Antibody Fv variants against a bacterial cupin type-2 domain-containing protein

Target sequence: MDVTNYFPGDEMNLIDLGDGIKRKVTAYSDNLMCVEVHFEEGAVGALHSHPHEQITYILSGRFEFNIGGTKKILSAGDSTYKQPNIEHGAVCLEPGVLLDIFTPSRADFL

Starting Fv, with heavy and light chains each numbered sequentially: VH: EVQLVESGGGLVQPKGSLKLSCATSGFTFSDYIMHWVRQAPGKDLEWVARIQVKSQNYATYYAASVKDRITISRDDSQSMLYLEMNSLRSEDTAMYYCVRQDDIGGVAVLDFWGQGTTLTVSS VL: EIQMTQTTSSLSASLGDRVTISCRASQDVYKQVNWYQQQPDGAVKLLIYYTKKLHSGVPSRFSGSGSGTDYSLTITNLEQEDIATYFCQQHYDLALTFGGGTKLEIK

The two are predicted to dock like this:
Amino acid sequence: MDVTNYFPGDEMNLIDLGDGIKRKVTAYSDNLMCVEVHFEEGAVGALHSHPHEQITYILSGRFEFNIGGTKKILSAGDSTYKQPNIEHGAVCLEPGVLLDIFTPSRADFL
Amino acid sequence: EVQLVESGGGLVQPKGSLKLSCATSGFTFSDYIMHWVRQAPGKDLEWVARIQVKSQNYATYYAASVKDRITISRDDSQSMLYLEMNSLRSEDTAMYYCVRQDDIGGVAVLDFWGQGTTLTVSS
Amino acid sequence: EIQMTQTTSSLSASLGDRVTISCRASQDVYKQVNWYQQQPDGAVKLLIYYTKKLHSGVPSRFSGSGSGTDYSLTITNLEQEDIATYFCQQHYDLALTFGGGTKLEIK
Repeated sequence: MDVTNYFPGDEMNLIDLGDGIKRKVTAYSDNLMCVEVHFEEGAVGALHSHPHEQITYILSGRFEFNIGGTKKILSAGDSTYKQPNIEHGAVCLEPGVLLDIFTPSRADFL
Repeated sequence: EVQLVESGGGLVQPKGSLKLSCATSGFTFSDYIMHWVRQAPGKDLEWVARIQVKSQNYATYYAASVKDRITISRDDSQSMLYLEMNSLRSEDTAMYYCVRQDDIGGVAVLDFWGQGTTLTVSS
Repeated sequence: EIQMTQTTSSLSASLGDRVTISCRASQDVYKQVNWYQQQPDGAVKLLIYYTKKLHSGVPSRFSGSGSGTDYSLTITNLEQEDIATYFCQQHYDLALTFGGGTKLEIK
């Protein structure tokens, strides 16, 4: 099986999800995926859950995260960890970009 | 076909106890967060409790109105959801719905509801 | 906990009419509002999620809108099968709450 090691950013598509959110898969394998999610002010990652583990690193902006019912405001340089199936969501307080890392890959994003 | 079938309702006396059951089929029960929602006669729908999946250690969350009197539980091997209620009060008289939570497009929804089972707490 | 208020408890309309059912949240719920239809026999179905997205199989005469604290469900070209009670629900918090319901009758 051939492995792709290089994902030039200008070759990866920024997909408009509507409601102030855009998403770009930046790199992936079967077991690991990195995703940029771009938020306008007030845009919402709705409360939901999924089996994938997830780390979010905040590249820019300010966000209220709700993870497992606990809310916290985070900004650039901060991170979150979401266990498999924990309920979580985010509200964009100041426009910014989140870097989401999933294991296994979100096949539904491809 | 997704099916949710509640049972175990009936007439109970105040301060009594009852255990409701929900038999599920047509989906992989162990993958889904499950809820109980109730509706007193002529009143609002009221969320009661939810129970997480195994990877979240079956963590529970309860409405304040029923905390400490009610226990939600599940048996993944039998695809069953349960609600055990103790110290019953007249305000617990309601239709009780078994409800599945799904993720549709990154949004949590209550997408399938059972037909309900009626609990009546006598006066 | 977040209160969801439907001030209109019942509503009478004619076949073919357009109706709007309102729902107000006690705080901003960031568009995390779902709408449910409860039939007279008690059966409940999801209609709309995330303010305006139609659940699979729901007729396009149903639509949703809103933001902040104010949300609405609109039904156009009313049909006999639309006799039901309609509930809004917020899913911004883990502690879910529903509106009091609006019973729709066709006169």

All structures and binding outcomes here come from computation, not measurement.

1. Q: What does heavy V107I, in CDR-H3, do to the starting design? A: It is expected to leave affinity about the same. Valine and isoleucine both rest against target A46, so the extra carbon finds no new partner. The starting design remains the parent, the best so far, on which each variant is built and against which it is judged.

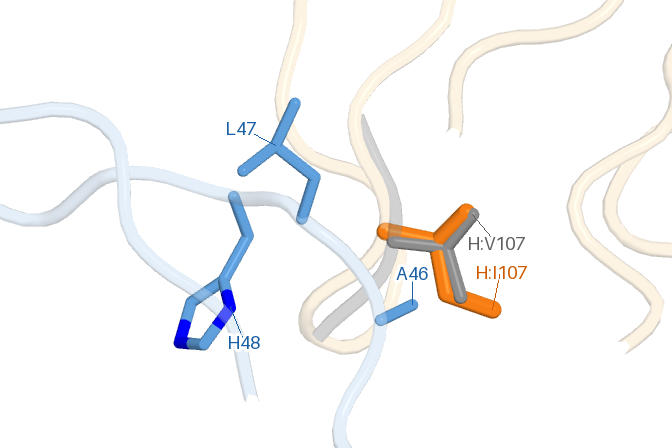
Heavy V107I beside target A46, L47 and H48, with the old side chain gray, the new one orange and target residues blue. The close-ups each come from a single predicted structure, whose polar contacts are dashed; the text counts only contacts that most of the models share.

2. Q: How does light L94H, in CDR-L3, fare? A: This mutation is expected to reduce affinity greatly. Histidine keeps leucine's contacts with target G68, G69 and E87, reaches target L47 and hydrogen bonds to the target G69 backbone. Heavy Q101 replaces heavy Q52 in hydrogen bonding to target E87, and light D93 loses its salt bridge with target K71. A polar ring may suit this spot poorly.

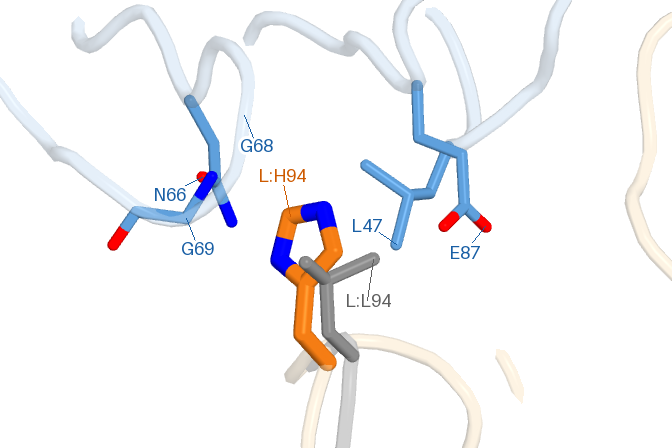
Light L94H with target L47, N66, G68, G69 and E87.

3. Q: What about light D93E, next door? A: Predicted affinity is essentially unchanged. Glutamate preserves aspartate's salt bridge with target K71, although light L94 loses touch with target G68. Either length of acid appears acceptable.

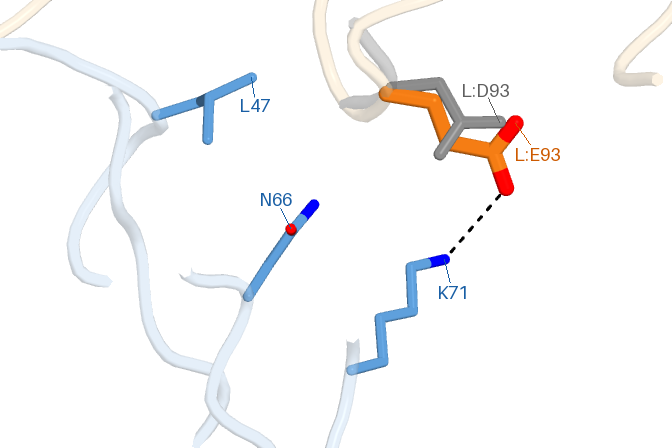
Light D93E near target L47, N66 and K71.

4. Q: What follows from light Q32W, in CDR-L1? A: A large reduction in affinity is expected. Glutamine lies against target V44 and A46 and hydrogen bonds to the backbone of target L47. The tryptophan variant cannot be placed reliably on the target, so its contacts are unknown, but the rigid ring may be too bulky here.

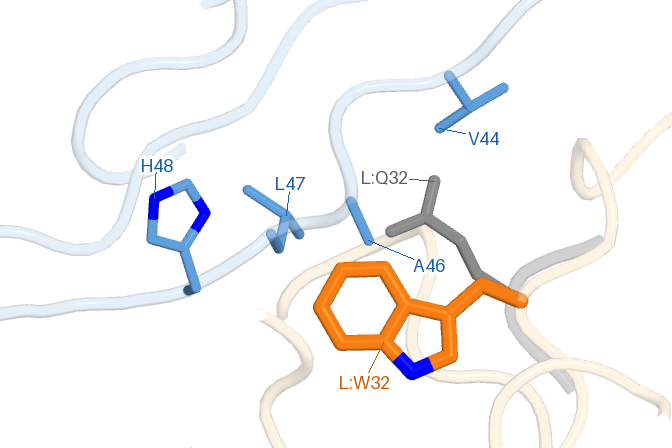
Light Q32W with target V44, A46, L47 and H48.

5. Q: How does heavy Q52R, in CDR-H2, compare with the parent? A: It is expected to reduce affinity sharply. Glutamine hydrogen bonds to target E87 and the backbone of target N85. Arginine gives no dependable model of the complex. Although its charge complements glutamate, it may be too long, and heavy R50 already pairs with that acid.

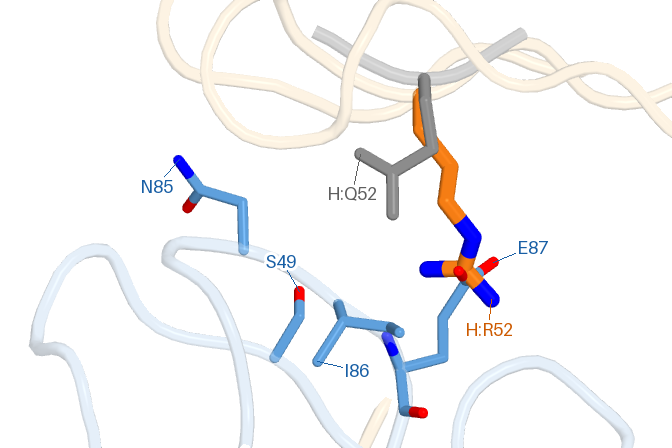
Heavy Q52R laid onto the parent's pose, with target S49, N85, I86 and E87.

6. Q: What is the effect of light Y50R, in CDR-L2? A: Affinity is expected to fall. Tyrosine's packing against target A46 gives way to a hydrogen bond from arginine to the target V44 backbone, while light Q32 loses its bond to the target L47 backbone. The new bond apparently cannot repay those losses.

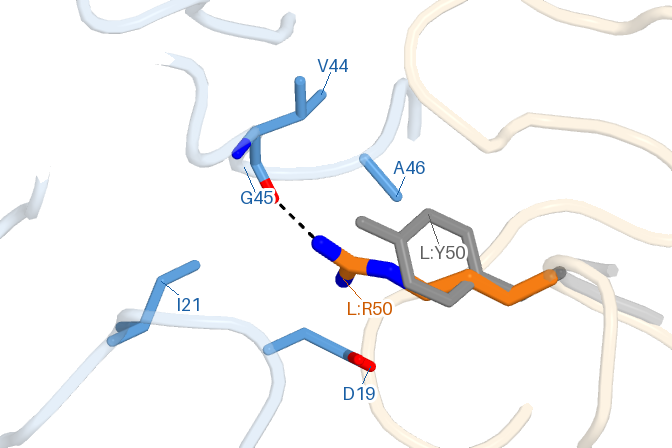
Light Y50R among target D19, I21, V44, G45 and A46.

7. Q: What happens with light D93T? A: The mutation is expected to reduce affinity substantially. Threonine is polar but uncharged, so it cannot reproduce aspartate's salt bridge with target K71. How this variant would sit on the target is uncertain.

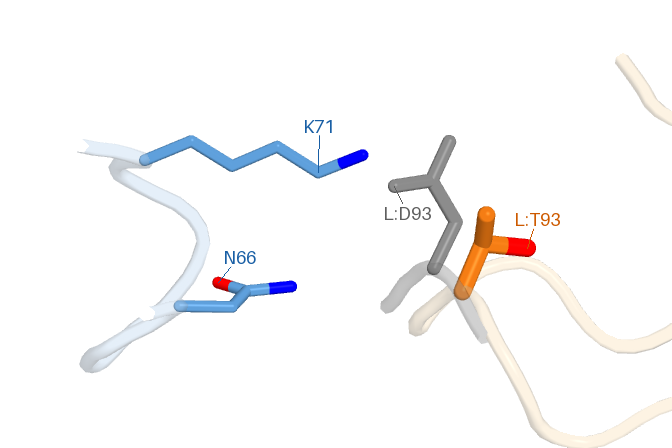
Light D93T near target N66 and K71.

8. Q: And light D93A? A: Again, a steep drop in affinity is expected. Alanine offers target K71 no charge, and no trustworthy binding arrangement emerges. Taken with the glutamate and threonine variants, this suggests that the position needs an acid.

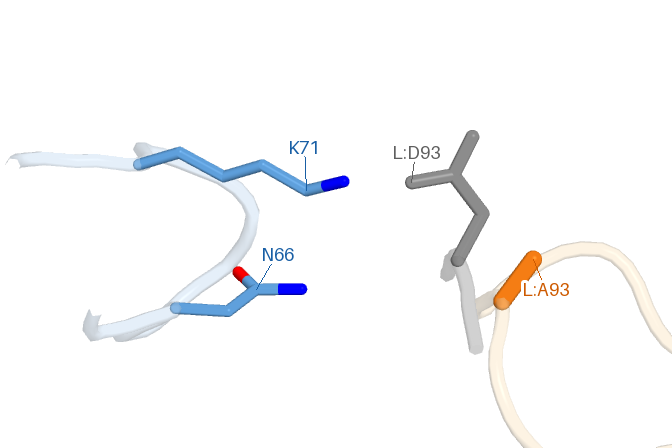
Light D93A near target N66 and K71.

9. Q: What comes of heavy G106T, in CDR-H3? A: It is expected to reduce affinity. Glycine only grazes target A46 and H48, whereas threonine packs against target H48, and heavy D103 gains hydrogen bonds to the backbone and side chain of target S49. These gains do not explain the decline, though a branched side chain might strain the loop.

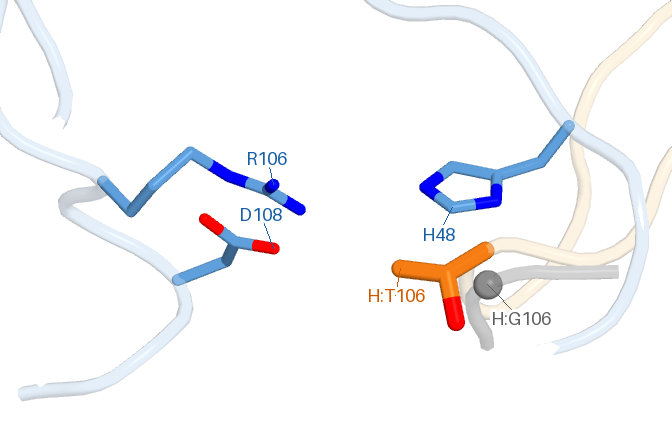
Heavy G106T with target H48, R106 and D108.

10. Q: How does light K52H, in CDR-L2, turn out? A: This mutation is expected to enhance affinity. Lysine's salt bridge with target D19 becomes a hydrogen bond from histidine. That exchange is not an obvious gain, but the less flexible side chain may cost less to hold in place. This variant becomes the parent.

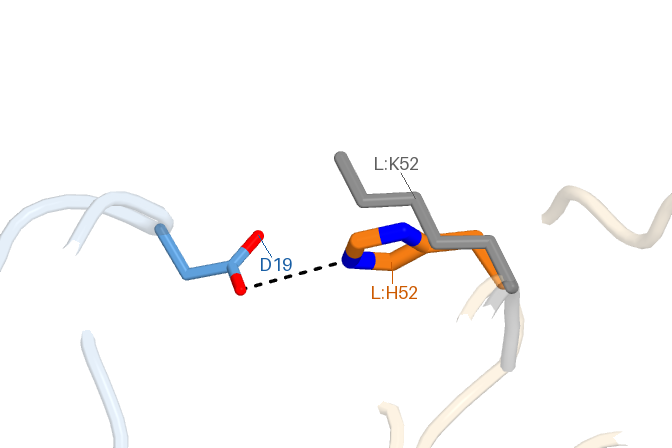
Light K52H beside target D19.

11. Q: What does the adjacent mutation light K53R do? A: Little change in affinity is expected. Lysine forms a salt bridge with target D19 in this parent, and arginine does likewise. Either positive side chain seems to serve, and lysine stays.

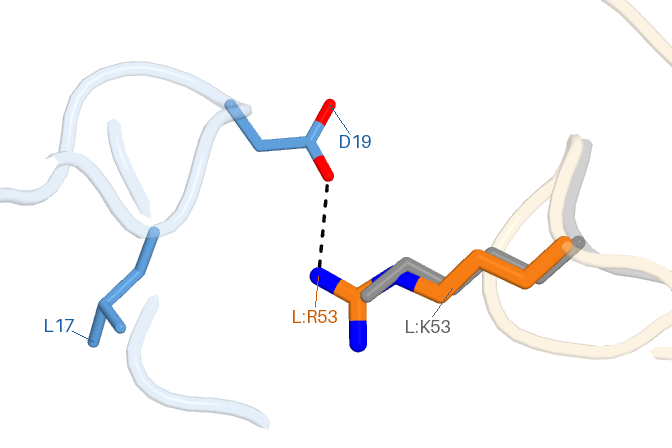
Light K53R near target L17 and D19.

12. Q: Where does light Y30I, in CDR-L1, lead? A: It is expected to reduce affinity markedly. Both side chains touch target V44 and V91, and light Y92 even gains a hydrogen bond to target K71. The contacts leave the loss unexplained, although a broad aromatic ring may cover the two valines better than isoleucine does.

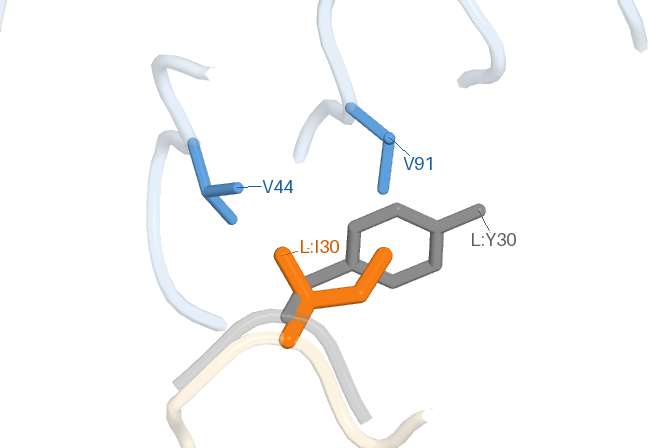
Light Y30I with target V44 and V91.

13. Q: How does heavy Q52R behave now that the parent carries light H52? A: Once more, it is expected to reduce affinity greatly. The glutamine that bonds to target E87 and the target N85 backbone is gone, and the complex again cannot be modelled with confidence. Arginine seems a poor fit in either background.

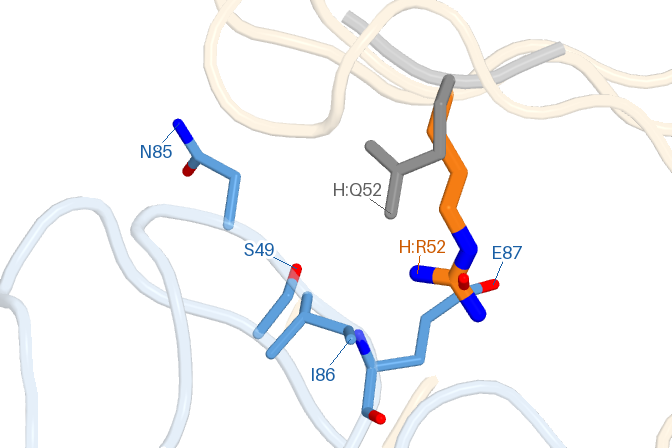
Heavy Q52R laid onto the parent's pose, with target S49, N85, I86 and E87.

14. Q: What does light L94F bring? A: Affinity is expected to hold roughly steady. Leucine touches target G69 and E87 in this parent, and phenylalanine extends that to target L47, N66 and G68. Light Y92 gains a hydrogen bond to target K71, but light D93 loses its salt bridge there, and heavy Q52 loses its bond to target E87. The histidine variant shared both losses, so they alone cannot explain its decline, and broader nonpolar packing may compensate here. Leucine stays.

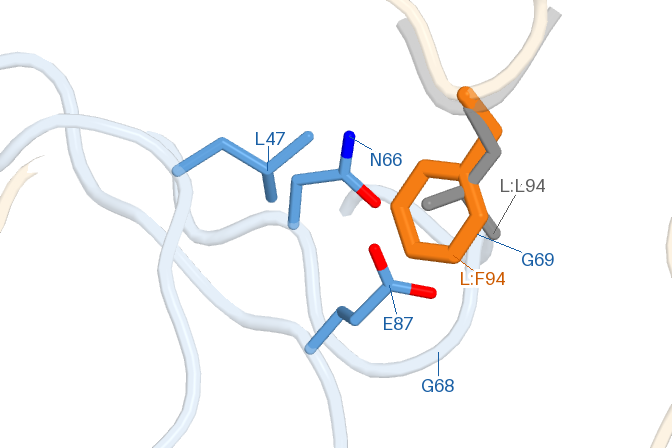
Light L94F with target L47, N66, G68, G69 and E87.

15. Q: What results from heavy D103N, in CDR-H3? A: The mutation is expected to enhance affinity. Aspartate makes only glancing contact with target H48 and S49 in this parent. Asparagine packs against both and hydrogen bonds to the backbone and side chain of target S49. A neutral amide can donate as well as accept hydrogen bonds, and is probably easier to bury than a charge. This variant is the new parent.

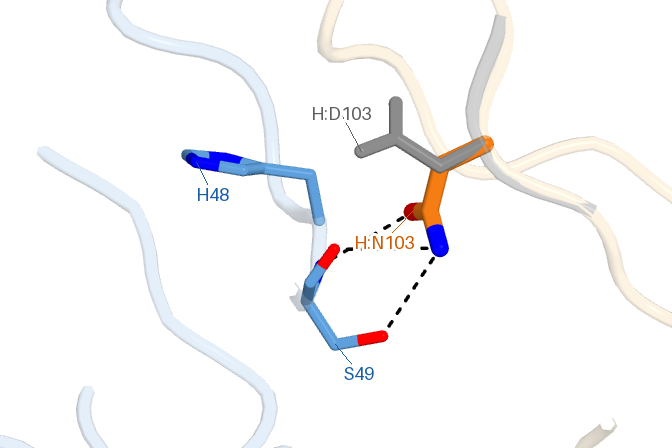
Heavy D103N beside target H48 and S49.

16. Q: How does heavy G106D fare? A: Enhanced affinity is expected. Where glycine brushes target A46, L47 and H48, aspartate packs against target H48, hydrogen bonds to it through its own backbone and forms a salt bridge with target R106. That pairing, unavailable to threonine, probably outweighs repulsion from nearby target D108. The mutation is kept.

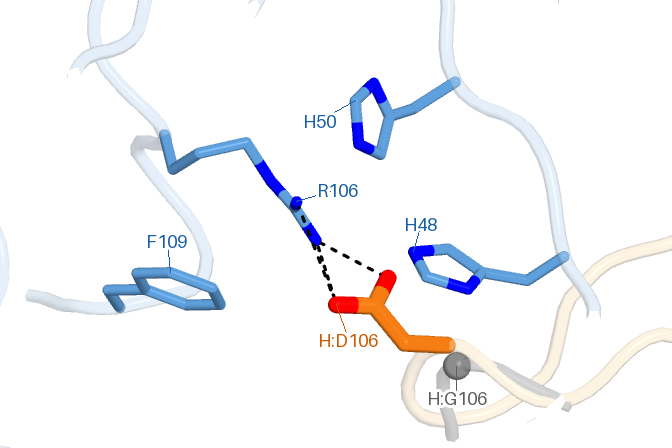
Heavy G106D with target H48, H50, R106 and F109.

The best design overall carries light K52H + heavy D103N + heavy G106D. Its interface is modelled with confidence, and the mutations together are expected to enhance affinity greatly over the start.

Final Fv: VH: EVQLVESGGGLVQPKGSLKLSCATSGFTFSDYIMHWVRQAPGKDLEWVARIQVKSQNYATYYAASVKDRITISRDDSQSMLYLEMNSLRSEDTAMYYCVRQDNIGDVAVLDFWGQGTTLTVSS VL: EIQMTQTTSSLSASLGDRVTISCRASQDVYKQVNWYQQQPDGAVKLLIYYTHKLHSGVPSRFSGSGSGTDYSLTITNLEQEDIATYFCQQHYDLALTFGGGTKLEIK

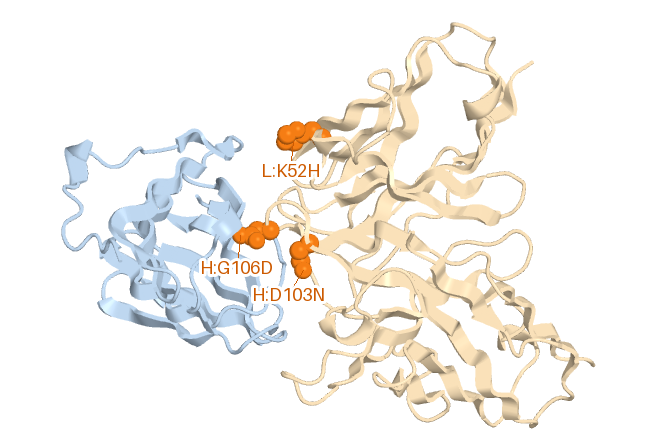
The final complex, with the target pale blue, the binder pale orange and side chains that differ from the start as orange spheres.

What does this target want from a binder? Along the target stretch from V44 to S49, the predictions favor close packing with well-placed hydrogen bonds: tyrosines at light 30 and 50, glutamine at light 32, asparagine at heavy 103, and valine or isoleucine at heavy 107. Heavy A108 adds a backbone-to-backbone bond with target L47. Around target P84 to E87, heavy I33, R50, V53, S55 and Q56 make contacts that were never varied, while heavy 52 does better with glutamine than arginine.

For the target's charged residues, the predictions favor an acid at light 93 facing K71, aspartate at heavy 106 facing R106, and histidine at light 52 facing D19, with lysine or arginine at light 53. Light 94 accepts nonpolar leucine or phenylalanine.

They argue against removing the acid at light 93 or the aromatic rings at light 30 and 50, and against tryptophan at light 32, histidine at light 94, arginine at heavy 52 and threonine at heavy 106. Added contacts alone do not ensure higher predicted affinity.